Q: The target comes from a Bacillaceae protein, the NarL-family two-component sensor histidine kinase NreB/nitrogen regulatory protein A: MGYLKELVLTECDSLKQNVPCDFVGIALQNRNDPDITWPYAMGNRNEKYKYITVRYGKGIAGKVISSARPMEITDFTKNILGKITDYPIMLAEKLVAAYSVPLVWNGLPRGALLIGYRHARQFDEQEKQKLREVARKLESFLPSHFTEE

The starting design is a 79-residue minibinder: MGMFGSSFHRNGKAFRRELKKRLKKAKKEGYEEYYNFLLSAWNDPEVKKLSSKERLSEEEAKRLYDVVQGYSYDYLESF

A model of the two together, with the target as the first chain:
């Protein structure tokens, strides 16, 4: 495991324990195309996240990256925009609630940090603030050249 | 295309090449459920037809996406 990967996964594990939440994931936009993958996860049920690619503007990660705004799902079984298959991370990880914030470099959103739960719930401001703090740390570990790779 | 993105930019042959790469990797790694999903899409007659073209119309690309997305649902819902 490379040094950078260990740092990132340590932050994900700490976040998962301190919120706590059922799942933590980091999505990054590809260097050479607008598509988005999930290179890092903690609390995953299986390895499916490794094989997910979504297009810009689709799914939680695609919408967070394209809008540069957080996205919140309190009950995936009831309140979805579009088709459920547009949200493969929610399906693969059996997530019912999620909150995701953009990861930004040089003013450009190129990634997303997500926390998720396997039950419906609301997200309070303290959880959102914790996620923003971790996002700032991840932005320092994952420089914009990483998304250029 | 939930699981594949859209980086092939309406090039059906490029999508076919990507699908082949993923099939080969899934077989080598022994990921049976993922492999079966990919194989179902690979063998679908409409996917074969659309993925034989270098240039897809907007409607053809949407159709390819919809067909593949149907197969991905079963895979993503499995344990």
């Amino acid at each position: 495991m490379g040094y950078l990967k260990e740092l990132v996964l340590t932050e994900c594990d700490s976040l998962k324990q301190n919120v706590p939440c059922d799942f933590v994931g980091i999505a990054l936009q590809n260097r050479n195309d607008p598509d988005i993958t999930w290179p890092y996860a903690m609390g995953n049920r299986n390895e499916k996240y490794k094989y997910i690619t979504v297009r810009y503007g689709k799914g939680i990660a695609g919408k967070v990256i394209s809008s540069a705004r957080p996205m919140e799902i309190t009950d995936f079984t009831k309140n979805i925009l579009g088709k459920i298959t547009d949200y493969p991370i929610m399906l693969a990880e059996k997530l019912v609630a999620a909150y995701s914030v953009p990861l930004v470099w040089n003013g450009l959103p190129r990634g997303a940090l997500l926390i998720g739960y396997r039950h419906a719930r609301q997200f309070d401001e303290q959880e959102k603030q914790k996620l923003r703090e971790v996002a700032r740390k991840l932005e320092s570990f994952l420089p914009s050249h990483f998304t250029e790779e | 295309m939930g699981m594949f993105g859209s980086s092939f930019h309406r090039n059906g042959k490029a999508f076919r090449r990507e699908l082949k790469k993923r099939l080969k990797k899934a077989k080598k790694e022994g990921y049976e459920e993922y492999y079966n999903f990919l194989l179902s899409a690979w063998n679908d007659p409409e996917v074969k037809k659309l993925s034989s073209k270098e240039r897809l119309s907007e409607e053809e690309a949407k159709r390819l996406y919809d067909v593949v997305q149907g197969y991905s649902y079963d895979y993503l819902e499995s344990f």

Where do they meet?

A: The binder's N-terminal loop runs along target Thr53 and reaches Asp35 and Arg55, while several binder side chains gather around target Tyr51. The binder's fourth helix and tail cover the target's Lys83 to Lys94 stretch, plus Arg45 and Lys48. All structures and effects on binding here come from computation, not experiment.

Q: Binder Gln69 rests against target Thr85 and hydrogen-bonds to it and Asp86. Does Q69D make the binder stickier?

A: Yes, it is predicted to be far stickier, and the change is kept. Asp69 holds on to Thr85 but loses Asp86, and binder Tyr31 and Tyr65 also lose hydrogen bonds. These contacts don't explain the gain, though the negative charge may suit nearby target Lys83.

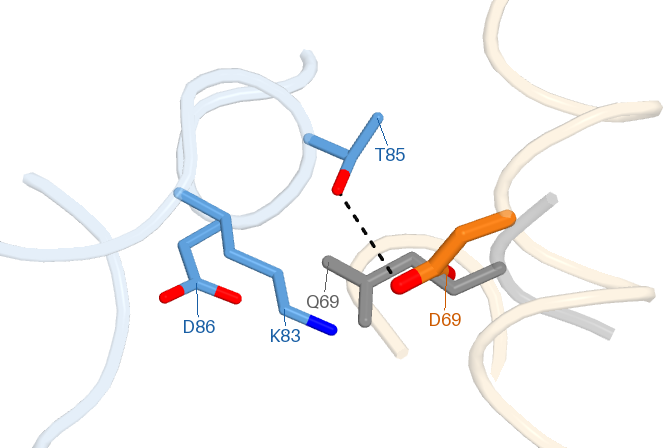
Q69D beside target Lys83, Thr85 and Asp86, with the old side chain gray, the new one orange and target residues blue. In every panel, a dashed line is a polar contact in that particular model; the text follows the consensus of the predictions, so the two can differ.

Q: Binder Ser6 hydrogen-bonds to target Asp35 through both backbone and side chain, and leans on Arg55. How does binding shift, if at all, with S6P?

A: Predicted binding shifts sharply downward from the best design so far. Pro6 still touches Arg55 but loses the bonds to Asp35, probably because proline has neither a backbone NH nor a hydroxyl to donate.

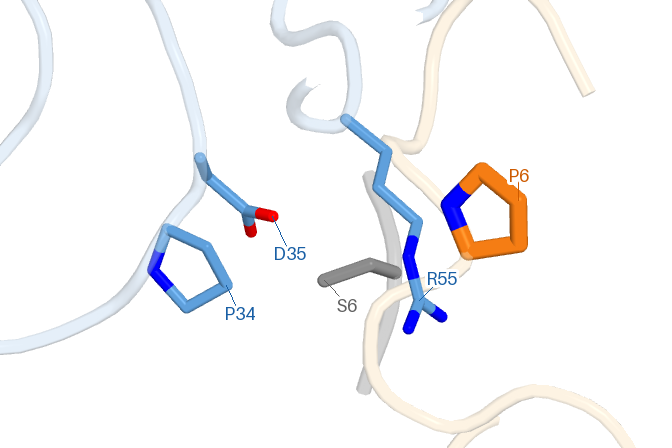
S6P with target Pro34, Asp35 and Arg55.

Q: Binder Gly5 pairs its backbone with that of target Thr53. How would you characterise G5H?

A: Unfavourable: modelled binding suffers. His5 only grazes target Thr53 and Arg55, and its neighbours Phe4 and Ser6 lose their hydrogen bonds to the target. A side chain here may keep the loop from lying close.

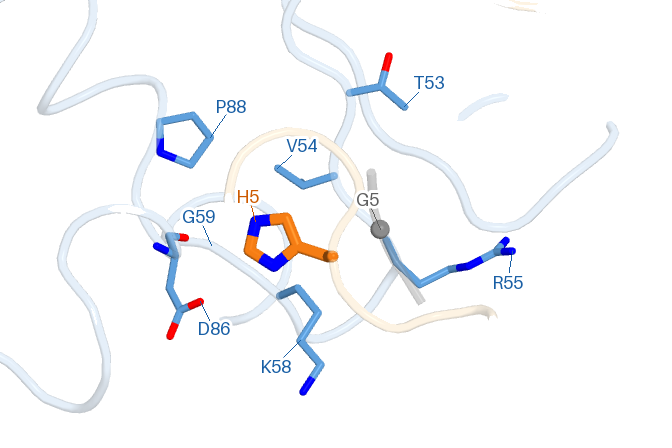
G5H near target Thr53, Val54 and Arg55, with the old binder laid onto the new pose.

Q: Is S6F good or bad news, given that serine's bonds to target Asp35?

A: Bad news: predicted binding falls. Phe6 scarcely reaches target Asp35 or Arg55, and packing thins elsewhere, although binder Met3 gains a backbone bond to target Thr53. The ring seems a poor substitute for a small hydrogen-bond donor.

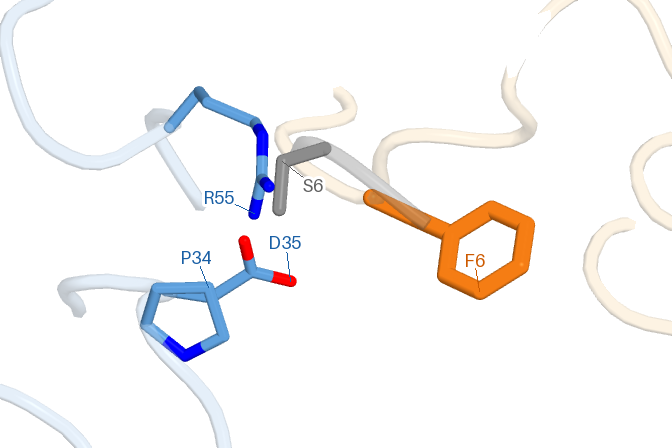
S6F with target Pro34, Asp35 and Arg55.

Q: Binder Met3 lies against target Ile52. Is binding preserved, improved or reduced following M3Y?

A: Reduced, in the prediction. Tyr3 keeps that packing and adds a backbone bond to target Thr53, so the contacts leave the loss unexplained.

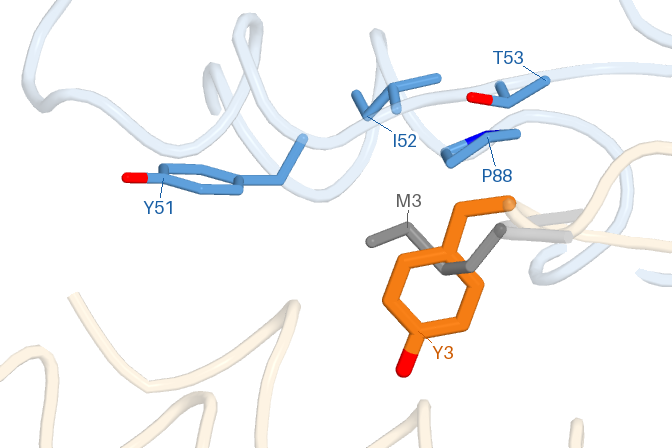
M3Y among target Tyr51, Ile52, Thr53 and Pro88.

Q: Binder Tyr75 and Leu76 both make backbone hydrogen bonds to target Lys48. Tyr75 also lies along that lysine, while Leu76 nestles against target Pro88, Leu91 and Ala92. Does Y75H/L76Y make the binder stickier?

A: No, it is predicted to be far less sticky. The variant cannot be placed reliably, so its contacts are unknown. Tyrosine may be too bulky for leucine's hydrophobic patch, but either change could be responsible.

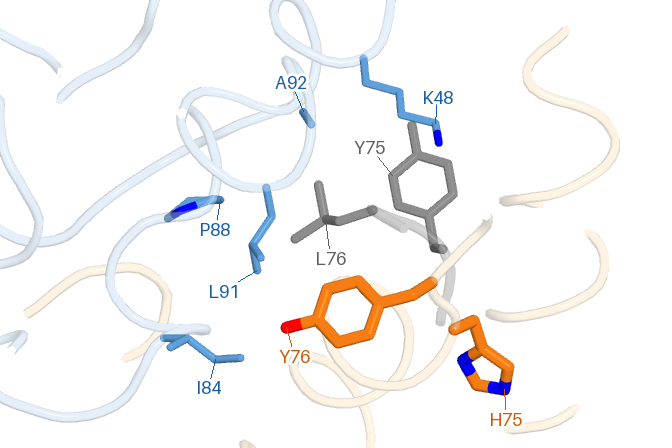
Y75H/L76Y laid onto the earlier design's pose, near target Lys48, Pro88, Leu91 and Ala92.

Q: Returning to binder Met3 and its contact with target Ile52, how does binding shift with M3F?

A: Computed binding shifts steeply downward. Phe3 gains a backbone bond to target Thr53 but leaves Ile52, and binder Asp69 comes close to the like charge of target Asp86. Since tyrosine also does worse, flexible methionine may fit here better than a rigid ring.

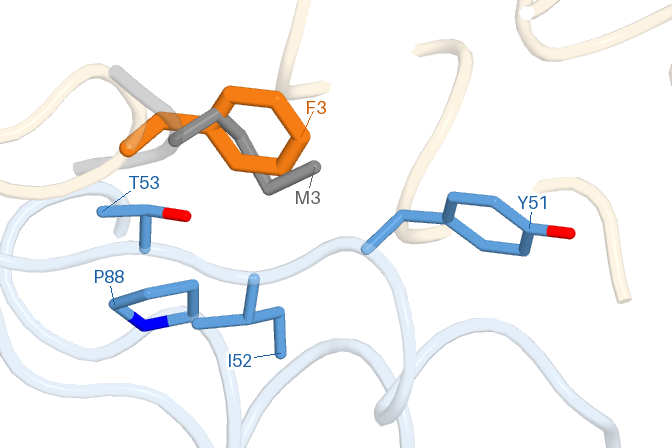
M3F among target Tyr51, Ile52, Thr53 and Pro88.

Q: Binder Arg22, in the first helix, only brushes target Tyr51 and Thr53. Characterise the effect of R22M.

A: Unfavourable: binding is expected to suffer. Met22 makes no lasting target contact, binder Gly5 loses its bond to Thr53, and binder Phe79 leaves target Arg45. The arginine may help indirectly by steadying the N-terminal loop.

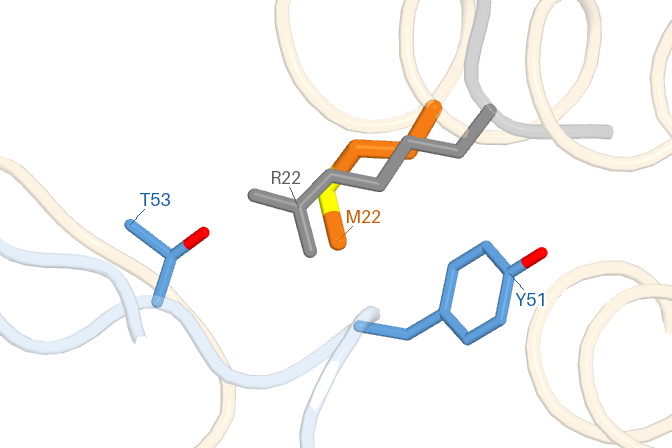
R22M with target Tyr51 and Thr53.

Q: Binder Gly5 bonds to target Thr53, and binder Lys62 sits near another positive charge, target Lys83. What is the news for G5N/K62T?

A: Very bad: predicted binding drops a long way. Thr62 is clear of the target, while Asn5 settles against target Asp35, and positions 4 and 5 both lose their backbone bonds to Thr53. The resemblance to G5H points to the lost glycine, though this pair cannot prove it.

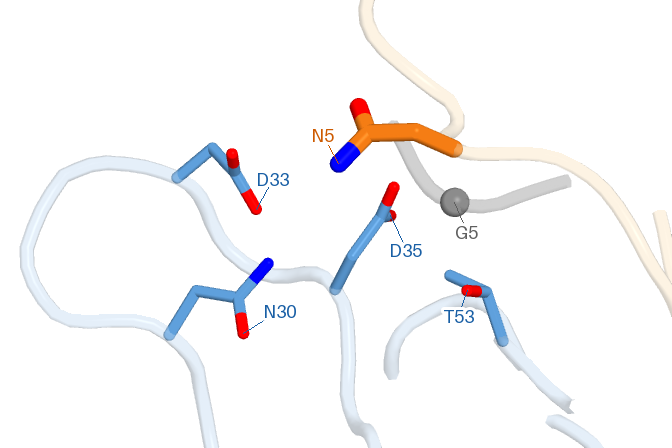
G5N near target Asn30, Asp33, Asp35 and Thr53, with the old binder laid onto the new pose.

Q: Binder Tyr31 touches target Tyr51, and binder Glu77 holds target Lys94 by a salt bridge and a backbone bond. Does Y31D/E77T preserve, improve or reduce binding?

A: It improves modelled binding, and both changes carry forward. Asp31 touches and hydrogen-bonds to Tyr51, which loses its bond to binder Glu29. Thr77 keeps the backbone bond and trades the salt bridge for packing against target Leu91, a reasonable partner for its methyl group. Either change could supply the gain.

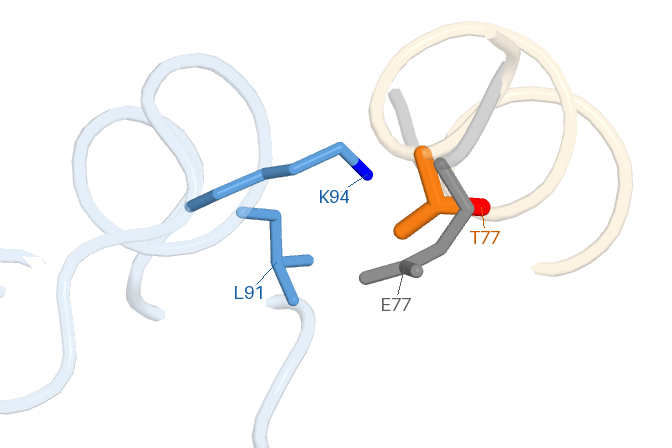
E77T with target Leu91 and Lys94.

Q: Binder Ser6 still bonds to target Asp35, and binder Leu76 covers target Pro88, Leu91 and Ala92. Is the S6A/L76P variant stickier?

A: No, it is computed to be much less sticky, with no trustworthy bound arrangement. Alanine lacks serine's hydroxyl and proline tends to break helices, so both ends of the interface may suffer.

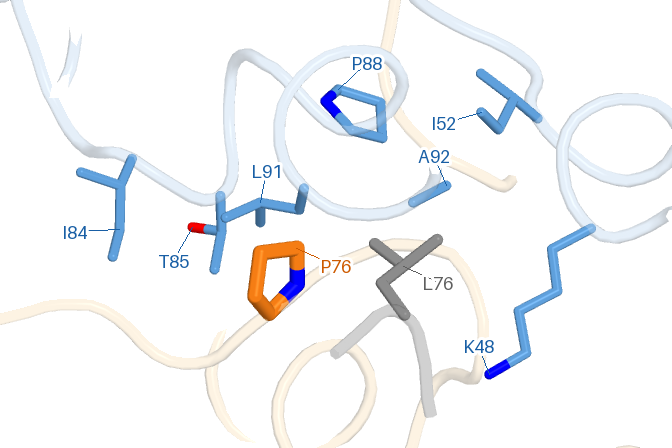
L76P laid onto the earlier design's pose, near target Ile52, Pro88, Leu91 and Ala92.

Q: S6Y/R22H replaces that same serine and the binder arginine skimming target Tyr51 and Thr53. Which way does binding shift, if either?

A: Far downward, by prediction. Tyr6 hardly meets target Asp35 or Arg55, His22 finds no stable partner, and binder Gly5 loses its bond to Thr53. Both positions are sensitive when changed alone, so both may contribute.

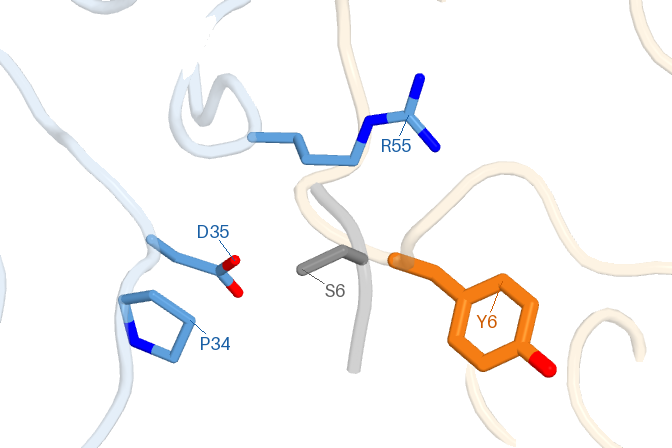
S6Y with target Pro34, Asp35 and Arg55.

Q: Binder Ser7 makes only glancing contact with target Asp35. How would you describe the effect of S7K?

A: Neutral: predicted binding is essentially unaltered, and serine stays. Lys7 merely grazes target Asp33 and Asp35, with no salt bridge. Binder Gly2 and Met3 gain backbone bonds to target Thr53, to no evident benefit.

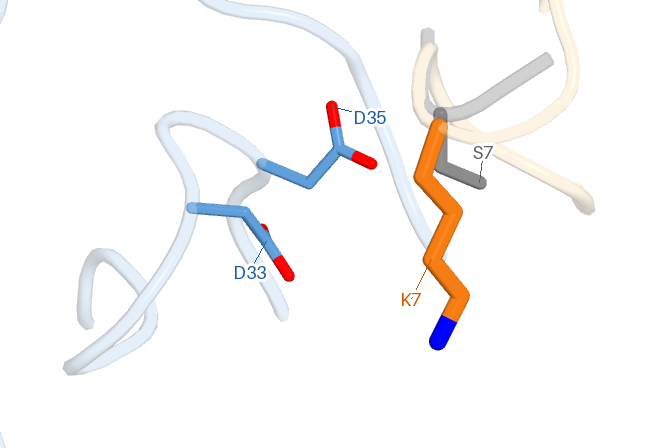
S7K with target Asp33 and Asp35.

Q: The binder's last residue, Phe79, now sits loosely by target Arg45, Lys48 and Lys94. Is F79D good or bad news?

A: Good news: computed binding rises, and the change joins the best design so far. Asp79 forms a salt bridge with Arg45. An acid probably suits this positively charged corner better than a loosely held ring.

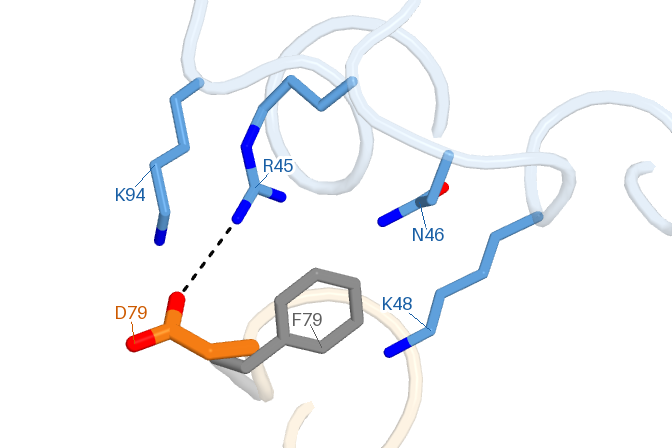
F79D among target Arg45, Asn46, Lys48 and Lys94.

Q: Binder Tyr65 has no persistent target contact, while binder Asp66 forms a salt bridge with target Lys83. Is binding preserved, improved or reduced following Y65E/D66Q?

A: Improved, as modelled, and both changes are kept. Glu65 takes over the bridge, despite lying near negatively charged target Asp86, and Gln66 stays off the target. Binder Arg22 also gains a bond to the backbone of target Tyr51. Position 65 may present the acid better, but neither change is tested alone.

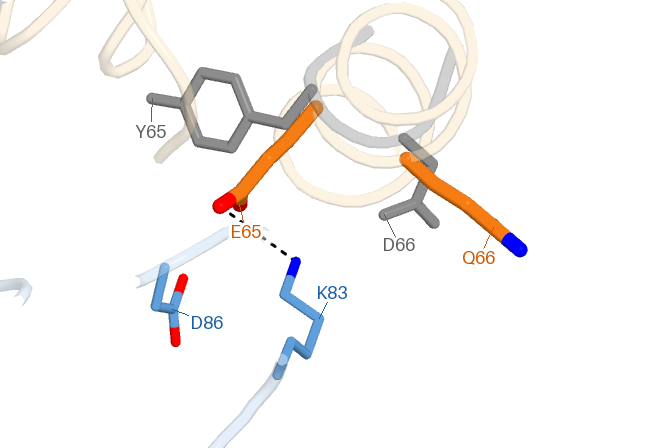
Y65E/D66Q with target Lys83 and Asp86.

Q: Binder Tyr34, in the second helix, presses against target Tyr51. Does Y34W make the binder stickier?

A: No, it is predicted to be less sticky. Trp34 still meets Tyr51 and some contacts appear elsewhere, but binder Arg22 loses its bond to that residue's backbone. The larger ring may disturb the local fit, though the contacts give no clear answer.

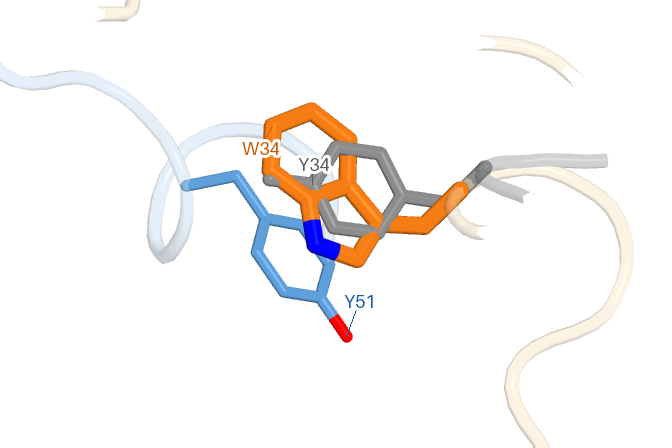
Y34W with target Tyr51.

Q: Binder Arg63, in the fourth helix, has no regular partner on the target. Does binding shift with R63E?

A: Predicted binding doesn't appreciably shift, so arginine stays. Glu63 has no partner either, which probably explains why reversing the charge matters so little.

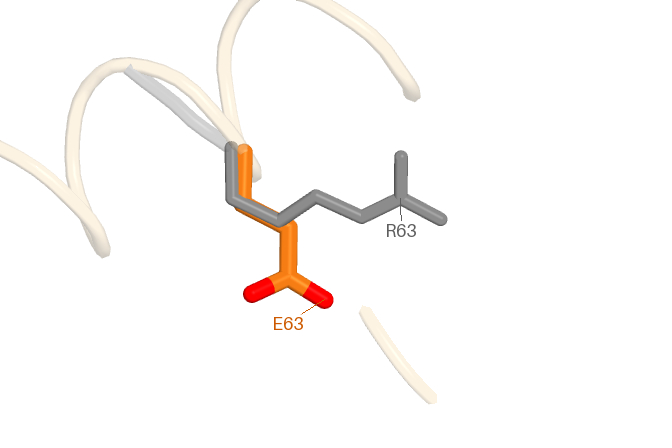
R63E, with no target residue close enough to be drawn.

Q: Which design is best overall?

A: The one carrying Y31D/Y65E/D66Q/Q69D/E77T/F79D. It has a confidently modelled interface and is predicted to bind far better than the start: MGMFGSSFHRNGKAFRRELKKRLKKAKKEGDEEYYNFLLSAWNDPEVKKLSSKERLSEEEAKRLEQVVDGYSYDYLTSD

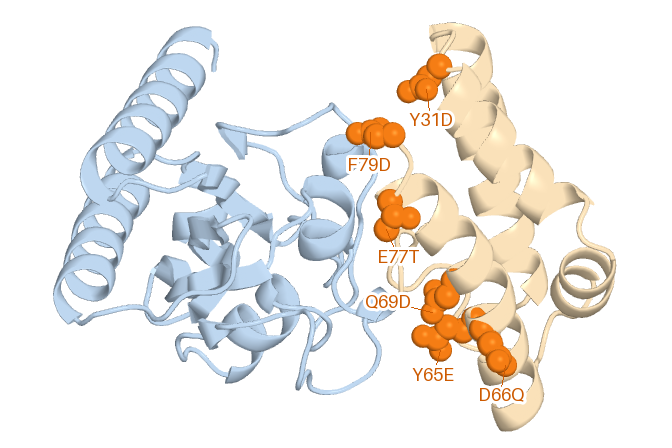
The final complex, with the target pale blue, the binder pale orange and side chains that differ from the start as orange spheres.

Q: What does this target want from a binder?

A: The predictions favour a close-lying loop whose residues 3 to 5 pair with the backbone of target Thr53. That loop does best with flexible Met3, tiny Gly5, and Ser6 donating hydrogen bonds to target Asp35. Around target Tyr51, they favour hydrogen bonds from binder Arg22 and Asp31, with Tyr34 packed alongside.

On the binder's fourth helix, Tyr73, Leu76 and Thr77 supply nonpolar surface for the patch around target Leu91, while Tyr75 and the following loop's Ser78 hold target Lys48. Acids are favoured opposite the target's positive charges: binder Glu65 and Asp69 end up bridging to Lys83, and Asp79 to Arg45. The evidence is cleanest for Asp69 and Asp79, each introduced alone.

The predictions argue against rings at binder positions 3 and 6, proline at 6, a side chain at 5, tryptophan at 34 and replacing Arg22. Tyrosine or proline at 76 also looks risky, though each appears only alongside another change.